Mutations of a minibinder against phosphoglycolate phosphatase

The target is phosphoglycolate phosphatase from Alteromonadales, possibly a single domain of it.

Target sequence: MHLLSKAKGVLFDLDGTLLDTADDLGATLNYLLNRYAFKPVSSTQYRLVASDGVYPLLDLGFKEQLVNYDKLQLRQEFLDYYLLNLAKHTILYPGIAKLLSAIETANIPWGIVTNKPGFLTEPLLTNFPQFSHSRTNISGDTIAQSKPHPAPMLLASKEIGVAAEHIWYLGDAKRDIEAGNAANMTTVVAKWGYIKDQNACTSWQADHMVEDPLQLLEIIKQASRTKINQL

Starting binder sequence: FTEEEYRAYKEAKPAYKRAYSRIKELLESGRLTPETAEELFRKYPSRAFTAAFTAVMKAASKKSPESRELLLAFVRRL

In silico complex, binder last:
Amino acid sequence: MHLLSKAKGVLFDLDGTLLDTADDLGATLNYLLNRYAFKPVSSTQYRLVASDGVYPLLDLGFKEQLVNYDKLQLRQEFLDYYLLNLAKHTILYPGIAKLLSAIETANIPWGIVTNKPGFLTEPLLTNFPQFSHSRTNISGDTIAQSKPHPAPMLLASKEIGVAAEHIWYLGDAKRDIEAGNAANMTTVVAKWGYIKDQNACTSWQADHMVEDPLQLLEIIKQASRTKINQL
Amino acid sequence: FTEEEYRAYKEAKPAYKRAYSRIKELLESGRLTPETAEELFRKYPSRAFTAAFTAVMKAASKKSPESRELLLAFVRRL
């Protein structure tokens, strides 16, 4: 029986976990749809695929008509607009700032592992001083493998100086849980993220699921009572 | 990842900071042009340079149509 593993480090997904980026992505999609005389997509629709990349968003908006367009050109138009309007609507999820402050006060190193490419991740992060104490920012193209492969997780483990078995990984997608499990980390589902089917995430084989960031903080306190009992 | 991959990563990490500083220096001195950007692109690991370039030029694009056009022209090469 394993009760709780001590948390000596924490790693986070970015989109759908630390940052609510869906409205910037949705605004970008709807900008393109308007340019091509298509109807806009609602927030409830684009939030379901927000962390899955540009092509799932294009599929959502253009649907069966997408075959009539140059997908590479549409992707480039998407990226041009998104980059110029980066962080316009993007915010931290409620409770994230308090969670990060608490683990920093407890001297628990933390970092970011995202599939977002570096040329988008780096300018995005400059808008959030709350991330200034991140020990590592591993992007989707930092190395050849990306999540669900464990390699970016193991790179982040090395960068924060914590053995993987003492790291907790928080993410909102099945690929996050797969990557963390394959890296032998404690895995946690961020249920506030971009999850298509809330019932399906129980099958992802995560160690924990949390409804908000402060629940994660409480679980970490139980596992690491001597290190963050003053929070 | 392999030892070679980790070594390449460790070499690229300081390259990001050097590229960031150099791009910012050229921008602030009015010497950042398509030609000088291309020269810098060749001197640094491509992903480190690209990440640094977008980080610097995104802020500049808010104030300068020339910076906006240079940012977009560079991103379109990706």
């Amino acid at each position: 029986m394993h009760l709780l593993s001590k948390a000596k480090g924490v790693l986070f997904d970015l989109d759908g976990t630390l940052l609510d980026t869906a409205d910037d992505l949705g605004a970008t999609l709807n900008y393109l749809l308007n340019r091509y005389a298509f109807k806009p997509v609602s927030s409830t629709q684009y939030r379901l695929v927000a962390s899955d990349g540009v092509y799932p968003l294009l599929d959502l908006g253009f649907k069966e008509q997408l075959v009539n367009y140059d997908k590479l050109q549409l992707r480039q138009e998407f990226l041009d607009y998104y980059l110029l309007n980066l962080a316009k609507h993007t915010i931290l999820y409620p409770g994230i700032a308090k969670l990060l402050s608490a683990i920093e006060t407890a001297n628990i190193p933390w970092g970011i592992v995202t599939n977002k490419p570096g040329f988008l991740t780096e300018p995005l992060l400059t808008n959030f001083p709350q991330f200034s104490h991140s020990r590592t920012n591993i992007s989707g193209d930092t190395i050849a493998q990306s999540k669900p492969h464990p390699a970016p997780m193991l790179l982040a483990s090395k960068e924060i100086g914590v053995a993987a078995e003492h790291i907790w990984y928080l993410g909102d997608a099945k690929r996050d849980i797969e990557a963390g499990n394959a890296a032998n980390m404690t895995t946690v589902v961020a249920k506030w993220g971009y999850i298509k089917d809330q019932n399906a995430c129980t099958s992802w084989q995560a160690d924990h699921m949390v409804e908000d960031p402060l629940q994660l903080l409480e679980i970490i306190k139980q596992a690491s009572r001597t290190k963050i009992n003053q929070l | 990842f392999t030892e070679e991959e980790y070594r390449a990563y460790k070499e690229a990490k300081p390259a990001y900071k050097r590229a960031y500083s150099r791009i910012k220096e050229l921008l602030e001195s009015g010497r950042l042009t398509p030609e000088t950007a291309e020269e810098l692109f060749r001197k640094y690991p491509s992903r480190a340079f690209t990440a640094a370039f977008t980080a610097v030029m995104k802020a500049a694009s808010k104030k300068s149509p020339e910076s906006r056009e240079l940012l977009l022209a560079f991103v379109r090469r990706l």

All structures and binding outcomes described here are computed predictions, not measurements.

Step 1. The starting binder, which is the first reference, receives Leu72 to Ile in helix 4, where the leucine rests against target Asp80 and Leu84. Carrying this mutation, the modelled complex appears less stable than the reference, so leucine stays. The variant cannot be placed reliably on the target. Isoleucine is equally large but branches nearer the backbone, which suggests that shape matters here.

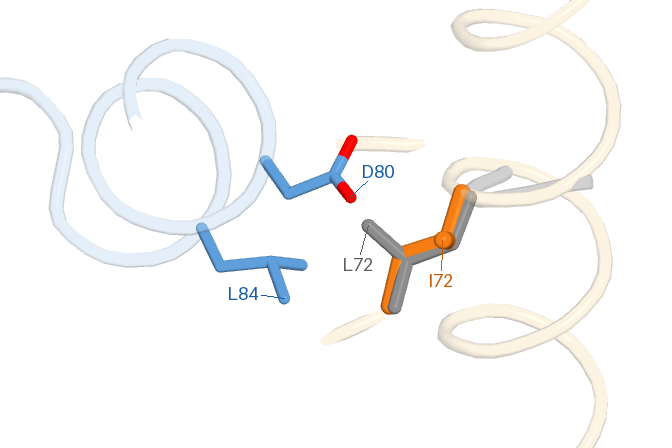
Leu72 to Ile beside target Asp80 and Leu84, with the old side chain gray, the new one orange and target residues blue. Here and below, any dashes link polar atoms that lie close in one sampled model; only those that persist from model to model count as bonds in the text.

Step 2. Leu72 to Thr alters the same contact with target Asp80 and Leu84. Compared with the reference, its predicted binding is judged worse, and it is dropped. Its contacts are uncertain, but a shorter, more polar side chain probably covers target Leu84 less well.

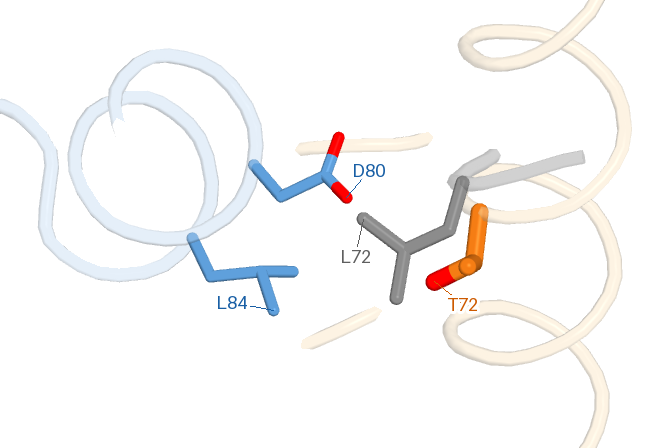
Leu72 to Thr, overlaid on the reference pose, with target Asp80 and Leu84.

Step 3. Thr50 to Phe replaces a helix 3 residue that lies against target Phe119. With this mutation, the modelled complex seems much more loosely bound, and threonine stays. No dependable binding geometry emerges. Aromatic rings can stack, but this position may lack room for a rigid ring.

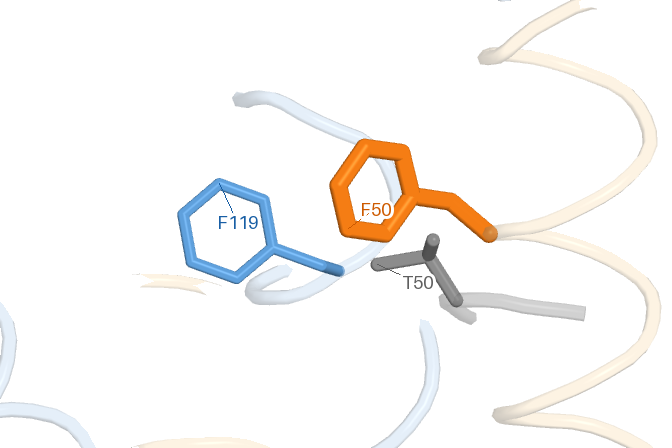
Thr50 to Phe beside target Phe119.

Step 4. Leu72 to Lys puts a positive charge where leucine meets target Asp80 and Leu84. Placed in the reference, it seems unfavorable to predicted binding and is discarded. The pose is too uncertain to show whether lysine pairs with target Asp80; any such attraction apparently fails to replace leucine's nonpolar packing.

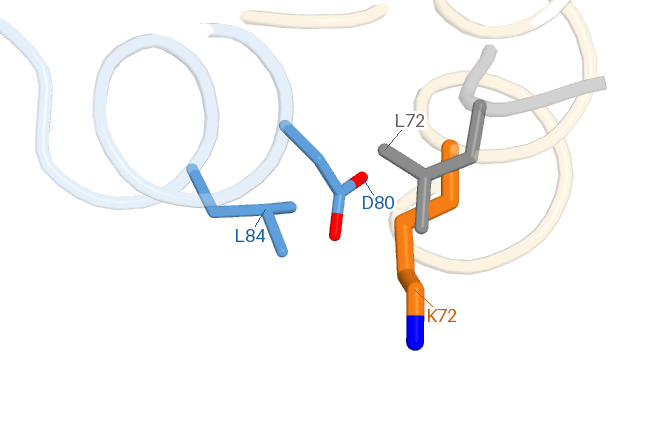
Leu72 to Lys beside target Asp80 and Leu84.

Step 5. Tyr6 to Trp, Tyr9 to Ala, Ala51 to Ser and Val75 to Arg come together. In helix 1, Tyr6 contacts target Leu155 and Lys158, while Tyr9 covers target Ile138, Thr142 and Leu155 and hydrogen-bonds to target Glu159. Ala51 in helix 3 meets target Glu122, and Val75 in helix 4 grazes target Gln76, Asp80, Leu83 and Phe119. The computed complex appears far less stable than the reference, and none is kept. Its arrangement is unresolved. Losing the broad Tyr9 contact is a plausible cause, though no mutation is isolated.

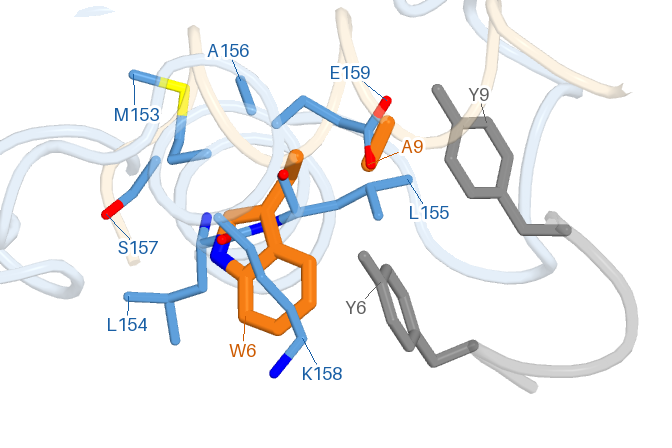
Tyr9 to Ala and Tyr6 to Trp, overlaid on the reference pose, near target Leu155, Lys158 and Glu159.

Step 6. The mutations are Glu5 to Ala, Thr50 to Ile, Thr54 to Ile and Arg68 to Asn. Glu5 in helix 1 skims target Ala144 and Gln145, and Arg68 in helix 4 leans on target Leu84. Both helix 3 threonines contact target Phe119; Thr54 also hydrogen-bonds to its backbone and meets target Pro123. Predicted binding is judged far worse than that of the reference, which stands. The new contacts cannot be assigned, but isoleucine lacks the hydroxyl of Thr54, and that loss may contribute.

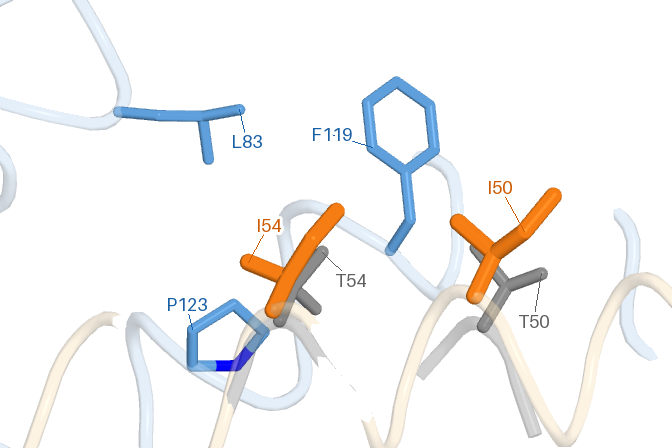
Thr54 to Ile and Thr50 to Ile near target Leu83, Phe119 and Pro123.

Step 7. Tyr9 to Ala is combined with Ala55 to Tyr, Arg68 to Ser and Arg76 to Gly. Tyr9 covers the patch around target Leu155, Ala55 in helix 3 abuts target Glu122 and Pro123, and Arg68 meets target Leu84. Arg76 in helix 4 touches target Gln76 and forms a salt bridge with target Asp80. The modelled complex seems much more loosely bound, and the set is dropped. Without a reliable pose, crowding at position 55, the missing Tyr9 ring and the lost salt bridge all remain possible causes.

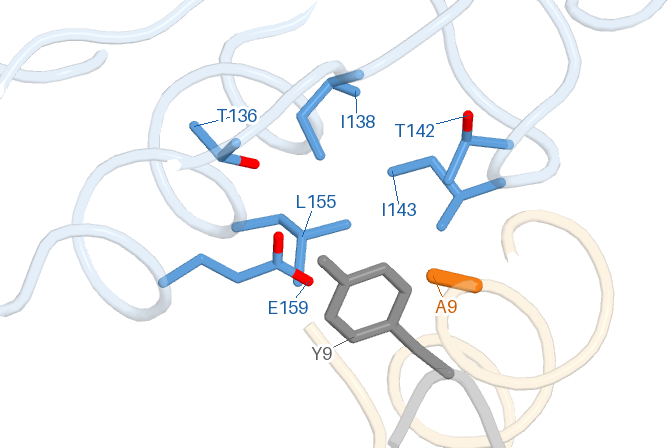
Tyr9 to Ala near target Ile138, Thr142, Leu155 and Glu159.

Step 8. Ser67 to Val changes a helix 4 residue with no persistent target contact. It seems inconsequential for predicted binding and is not adopted. Valine likewise stays off the target, which probably explains the tolerance, although binder Lys58 loses its hydrogen bond to the backbone of target Leu84.

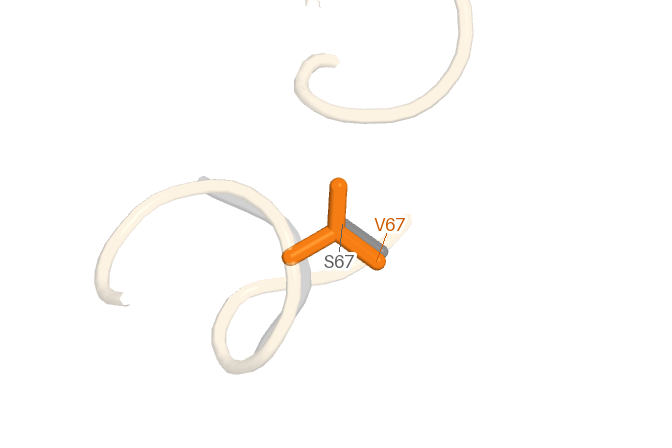
Ser67 to Val, with no target residue near enough to draw.

Step 9. Leu72 to Ala trims the side chain facing target Asp80 and Leu84 to a methyl group. Carrying it, the modelled complex appears far less stable, so leucine is retained. The binder's placement is uncertain. Alanine removes the most surface and fares worst of the replacements here, suggesting that both leucine's reach and its shape matter.

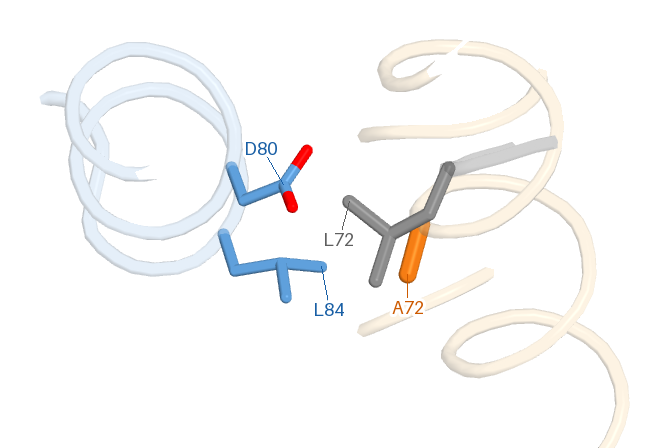
Leu72 to Ala beside target Asp80 and Leu84.

Step 10. Val75 to Lys replaces a residue in light contact with target Gln76, Asp80, Leu83 and Phe119. Against the reference, its predicted binding is judged far worse, and valine stays. No trustworthy pose results. Despite the nearby aspartate, a long, charged side chain may fit poorly beside target Leu83 and Phe119, as may the arginine of step 5.

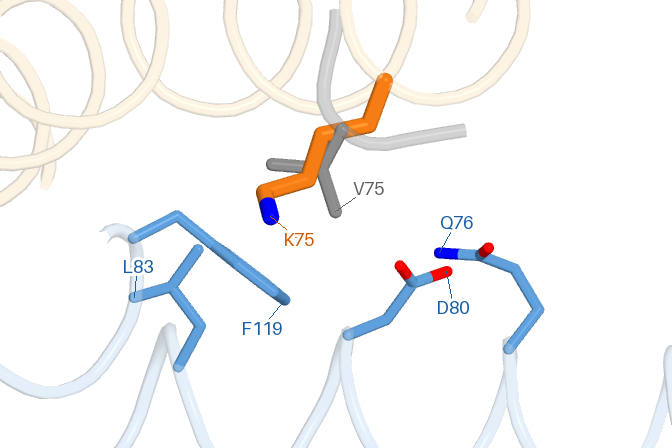
Val75 to Lys, overlaid on the reference pose, with target Gln76, Asp80, Leu83 and Phe119.

Step 11. Lys58 to Gln alters a helix 3 residue that contacts target Leu83, Leu84, Leu86 and Pro123 and hydrogen-bonds to the Leu84 backbone. With this mutation, the modelled complex seems much more tightly bound, and the variant becomes the reference. Gln58 bonds instead to the backbone of target Leu83 and nestles among target Leu83, Leu86 and Pro123. Binder Glu5 also gains a hydrogen bond to the backbone of target Ala144. A neutral amide probably costs less to bury in this nonpolar patch than a charged amine, while still satisfying a backbone partner.

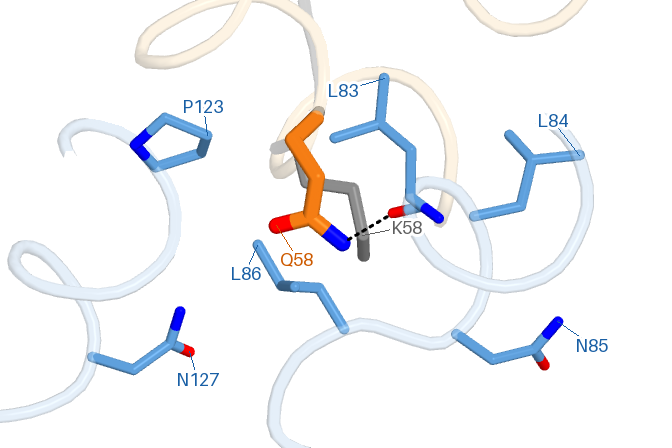
Lys58 to Gln among target Leu83, Leu84, Leu86 and Pro123.

Step 12. Thr50 to Met changes a helix 3 contact with target Phe119. Placed in the reference, it seems favorable to predicted binding and is carried forward. Met50 only brushes target Phe119, and binder Arg47 loses its hydrogen bond to the backbone of target Asp141, so the contacts do not explain the gain. Methionine may suit the helix better than threonine while flexing where phenylalanine cannot.

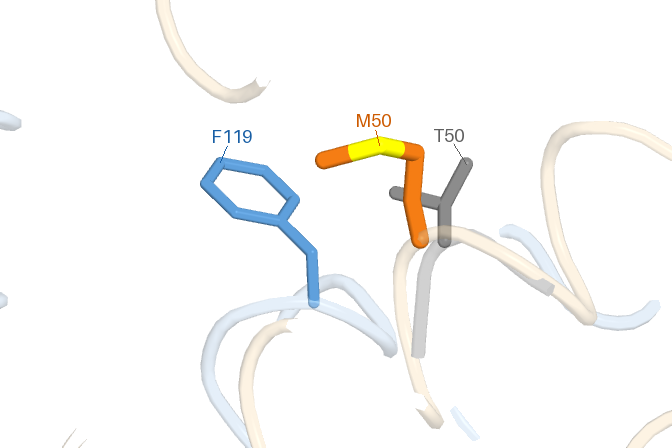
Thr50 to Met beside target Phe119.

Step 13. Tyr6 to Lys, Ala51 to Lys, Leu71 to Tyr and Arg76 to Tyr are made together. Tyr6 lies on target Leu155 and Lys158, Ala51 on target Glu122, and Leu71 of helix 4 on target Leu83; Arg76 pairs with target Asp80. The computed complex appears far less stable than the reference, and all are discarded. Its geometry is undetermined. Added bulk at positions 51 and 71 or the loss of the salt bridge could contribute.

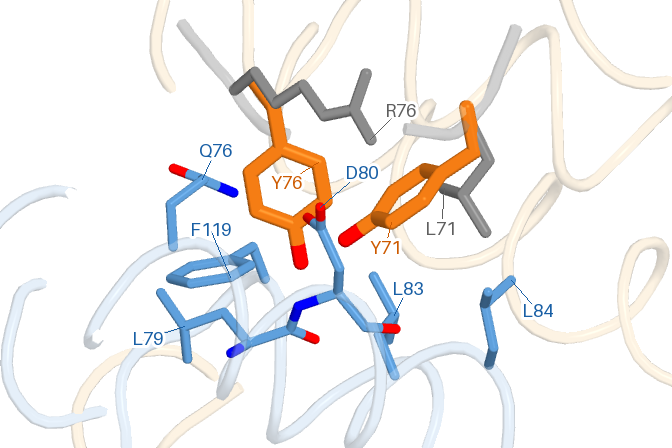
Arg76 to Tyr and Leu71 to Tyr, overlaid on the reference pose, near target Gln76, Asp80 and Leu83.

Step 14. This variant carries Glu5 to Gln, Tyr9 to Leu, Arg47 to Lys and Ser61 to Ala. Glu5 now only skims target Ala144 and Gln145, while Tyr9 spans target Ile138, Thr142, Leu155 and Glu159. In helix 3, Arg47 forms a salt bridge with target Asp141 and Ser61 grazes target Leu84. Predicted binding is judged worse, and the reference stands. Gln5 makes no lasting contact, Leu9 reaches only target Leu155, Lys47 touches target Asp141 without the salt bridge, and Ala61 remains marginal. Binder Gln58 leaves target Leu83 to hydrogen-bond with target Asn127 and the Pro123 backbone. The smaller footprint at position 9 may matter, but the effects cannot be separated.

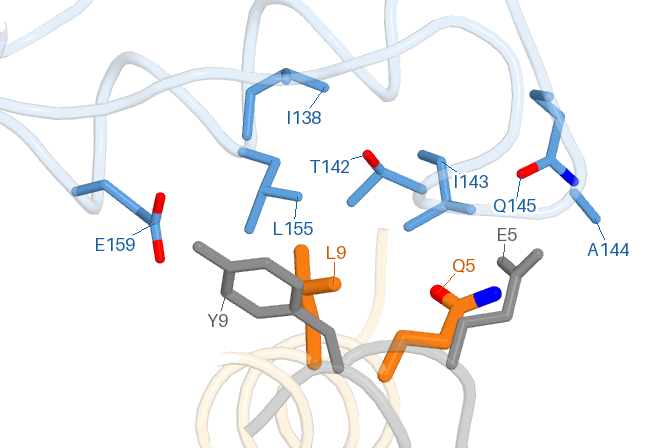
Tyr9 to Leu and Glu5 to Gln near target Ile138, Ala144, Leu155 and Glu159.

Step 15. Arg68 to His replaces a helix 4 side chain lying along target Leu84. With it, the modelled complex seems more loosely bound, so arginine stays. His68 still meets target Leu84, and the contacts leave the difference unexplained.

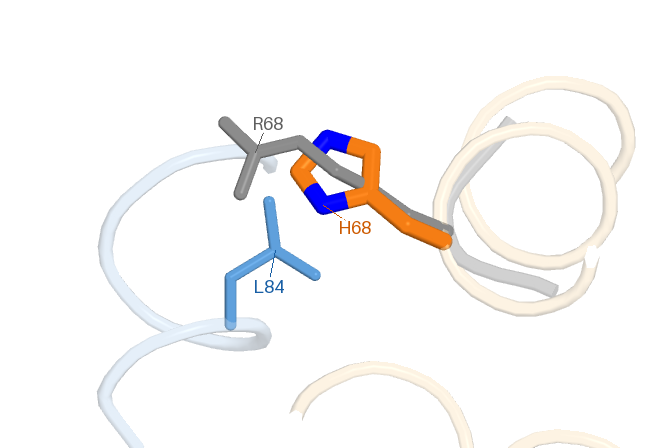
Arg68 to His beside target Leu84.

Step 16. Tyr20 to Arg, Arg47 to Lys, Ala51 to Pro and Ser67 to Asn come together. Tyr20 in helix 1 and Ser67 have no regular target partner, Arg47 pairs with target Asp141, and Ala51 meets target Glu122. The set seems favorable to predicted binding and enters the reference. Arg20 lightly touches target Glu122 and Thr126, Lys47 hydrogen-bonds to the backbone of target Asp141, Pro51 fits against target Gly118 and Glu122, and Asn67 remains uninvolved. Binder Val75 settles onto target Leu83, while binder Ala55 loses target Pro123. Proline's compact ring may suit the space beside a glycine, but no single mutation can be credited.

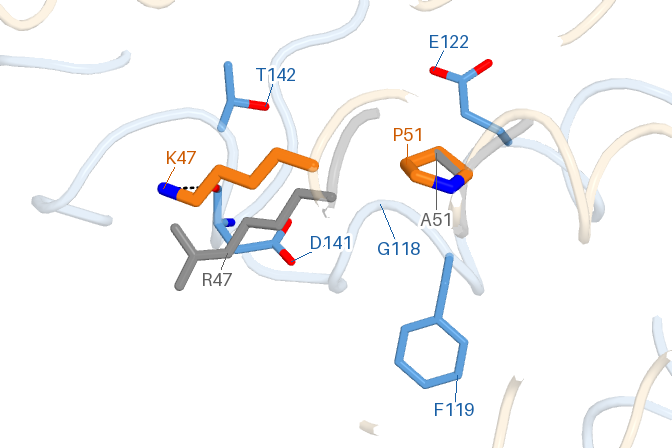
Ala51 to Pro and Arg47 to Lys near target Gly118, Glu122 and Asp141.

Step 17. The mutations are Gln58 to Ile, Lys62 to Leu, Arg68 to Met and Leu78 to Phe. Gln58 hydrogen-bonds to the backbone of target Leu83, Lys62 in helix 3 grazes target Leu84 and Leu86, Arg68 meets target Leu84, and the terminal Leu78 rests on target Phe119. The modelled complex appears far less stable than the reference, and none is kept. Ile58 retains target Leu86 and Pro123, but both it and binder Leu71 lose target Leu83. Leu62 disengages, while Met68 and Phe78 keep their predecessors' partners. Binder Pro51 and Ala55 gain contact with target Phe119 and Pro123, respectively. The lost hold on target Leu83 is a likely, though unisolated, cause.

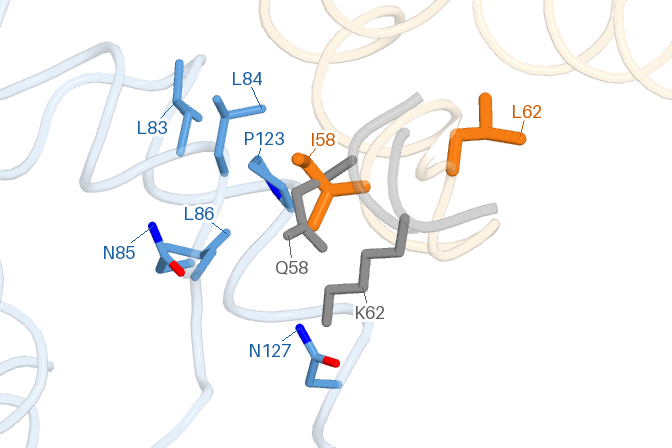
Gln58 to Ile and Lys62 to Leu near target Leu83, Leu84, Leu86 and Pro123.

Step 18. Tyr9 to Phe removes the hydroxyl that hydrogen-bonds to target Glu159. Compared with the reference, its predicted binding is judged about equivalent, and tyrosine stays. Phe9 still covers target Ile138, Thr142, Leu155 and Glu159, suggesting that the ring matters more than the hydrogen bond.

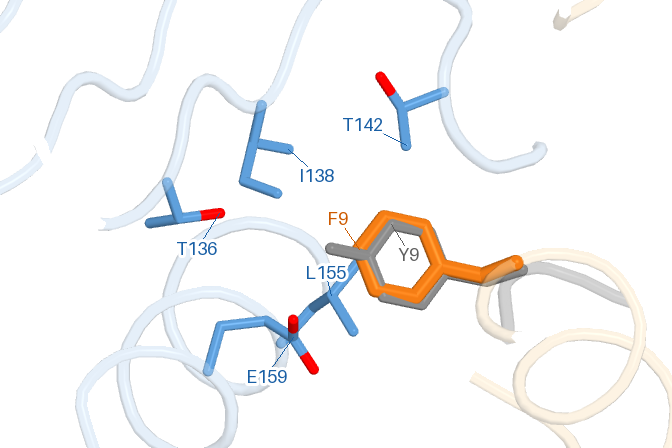
Tyr9 to Phe near target Ile138, Thr142, Leu155 and Glu159.

The best design overall is that of step 16, carrying Tyr20 to Arg, Arg47 to Lys, Thr50 to Met, Ala51 to Pro, Lys58 to Gln and Ser67 to Asn. Its interface is confidently modelled, and it is predicted to bind far better than the starting binder.

Final binder sequence: FTEEEYRAYKEAKPAYKRARSRIKELLESGRLTPETAEELFRKYPSKAFMPAFTAVMQAASKKSPENRELLLAFVRRL

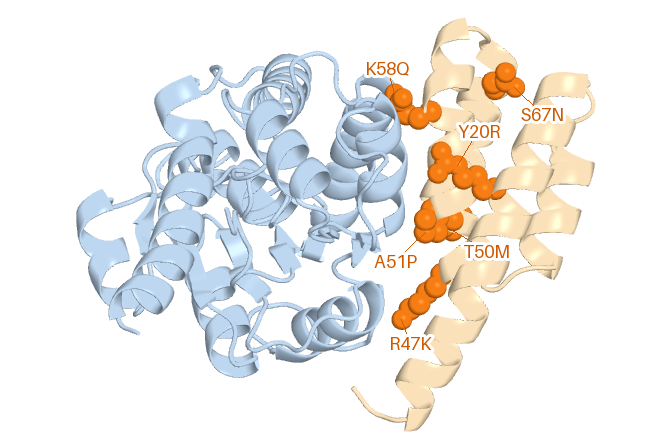
The final complex, with the target pale blue, the binder pale orange and side chains that differ from the start as orange spheres.

Against this target, the predictions favor nonpolar packing around target Leu83 and Leu84, with a neutral hydrogen-bonding side chain, glutamine, at binder position 58. Single mutations also support leucine at 72, arginine over histidine at 68, valine over lysine at 75 and flexible methionine at 50. Binder position 9 accepts either tyrosine or phenylalanine over target Ile138 and Leu155, and position 67 appears tolerant.

Less directly, the models favor a compact residue at binder position 51, Thr54 bonding to the backbone of target Phe119, Leu71 on target Leu83 and Arg76 paired with target Asp80. They disfavor shortening, rebranching or charging binder Leu72, phenylalanine at 50 and a long positive side chain at 75. Removing the ring at 9 or the amide at 58 also looks unfavorable, though only combined mutations support this.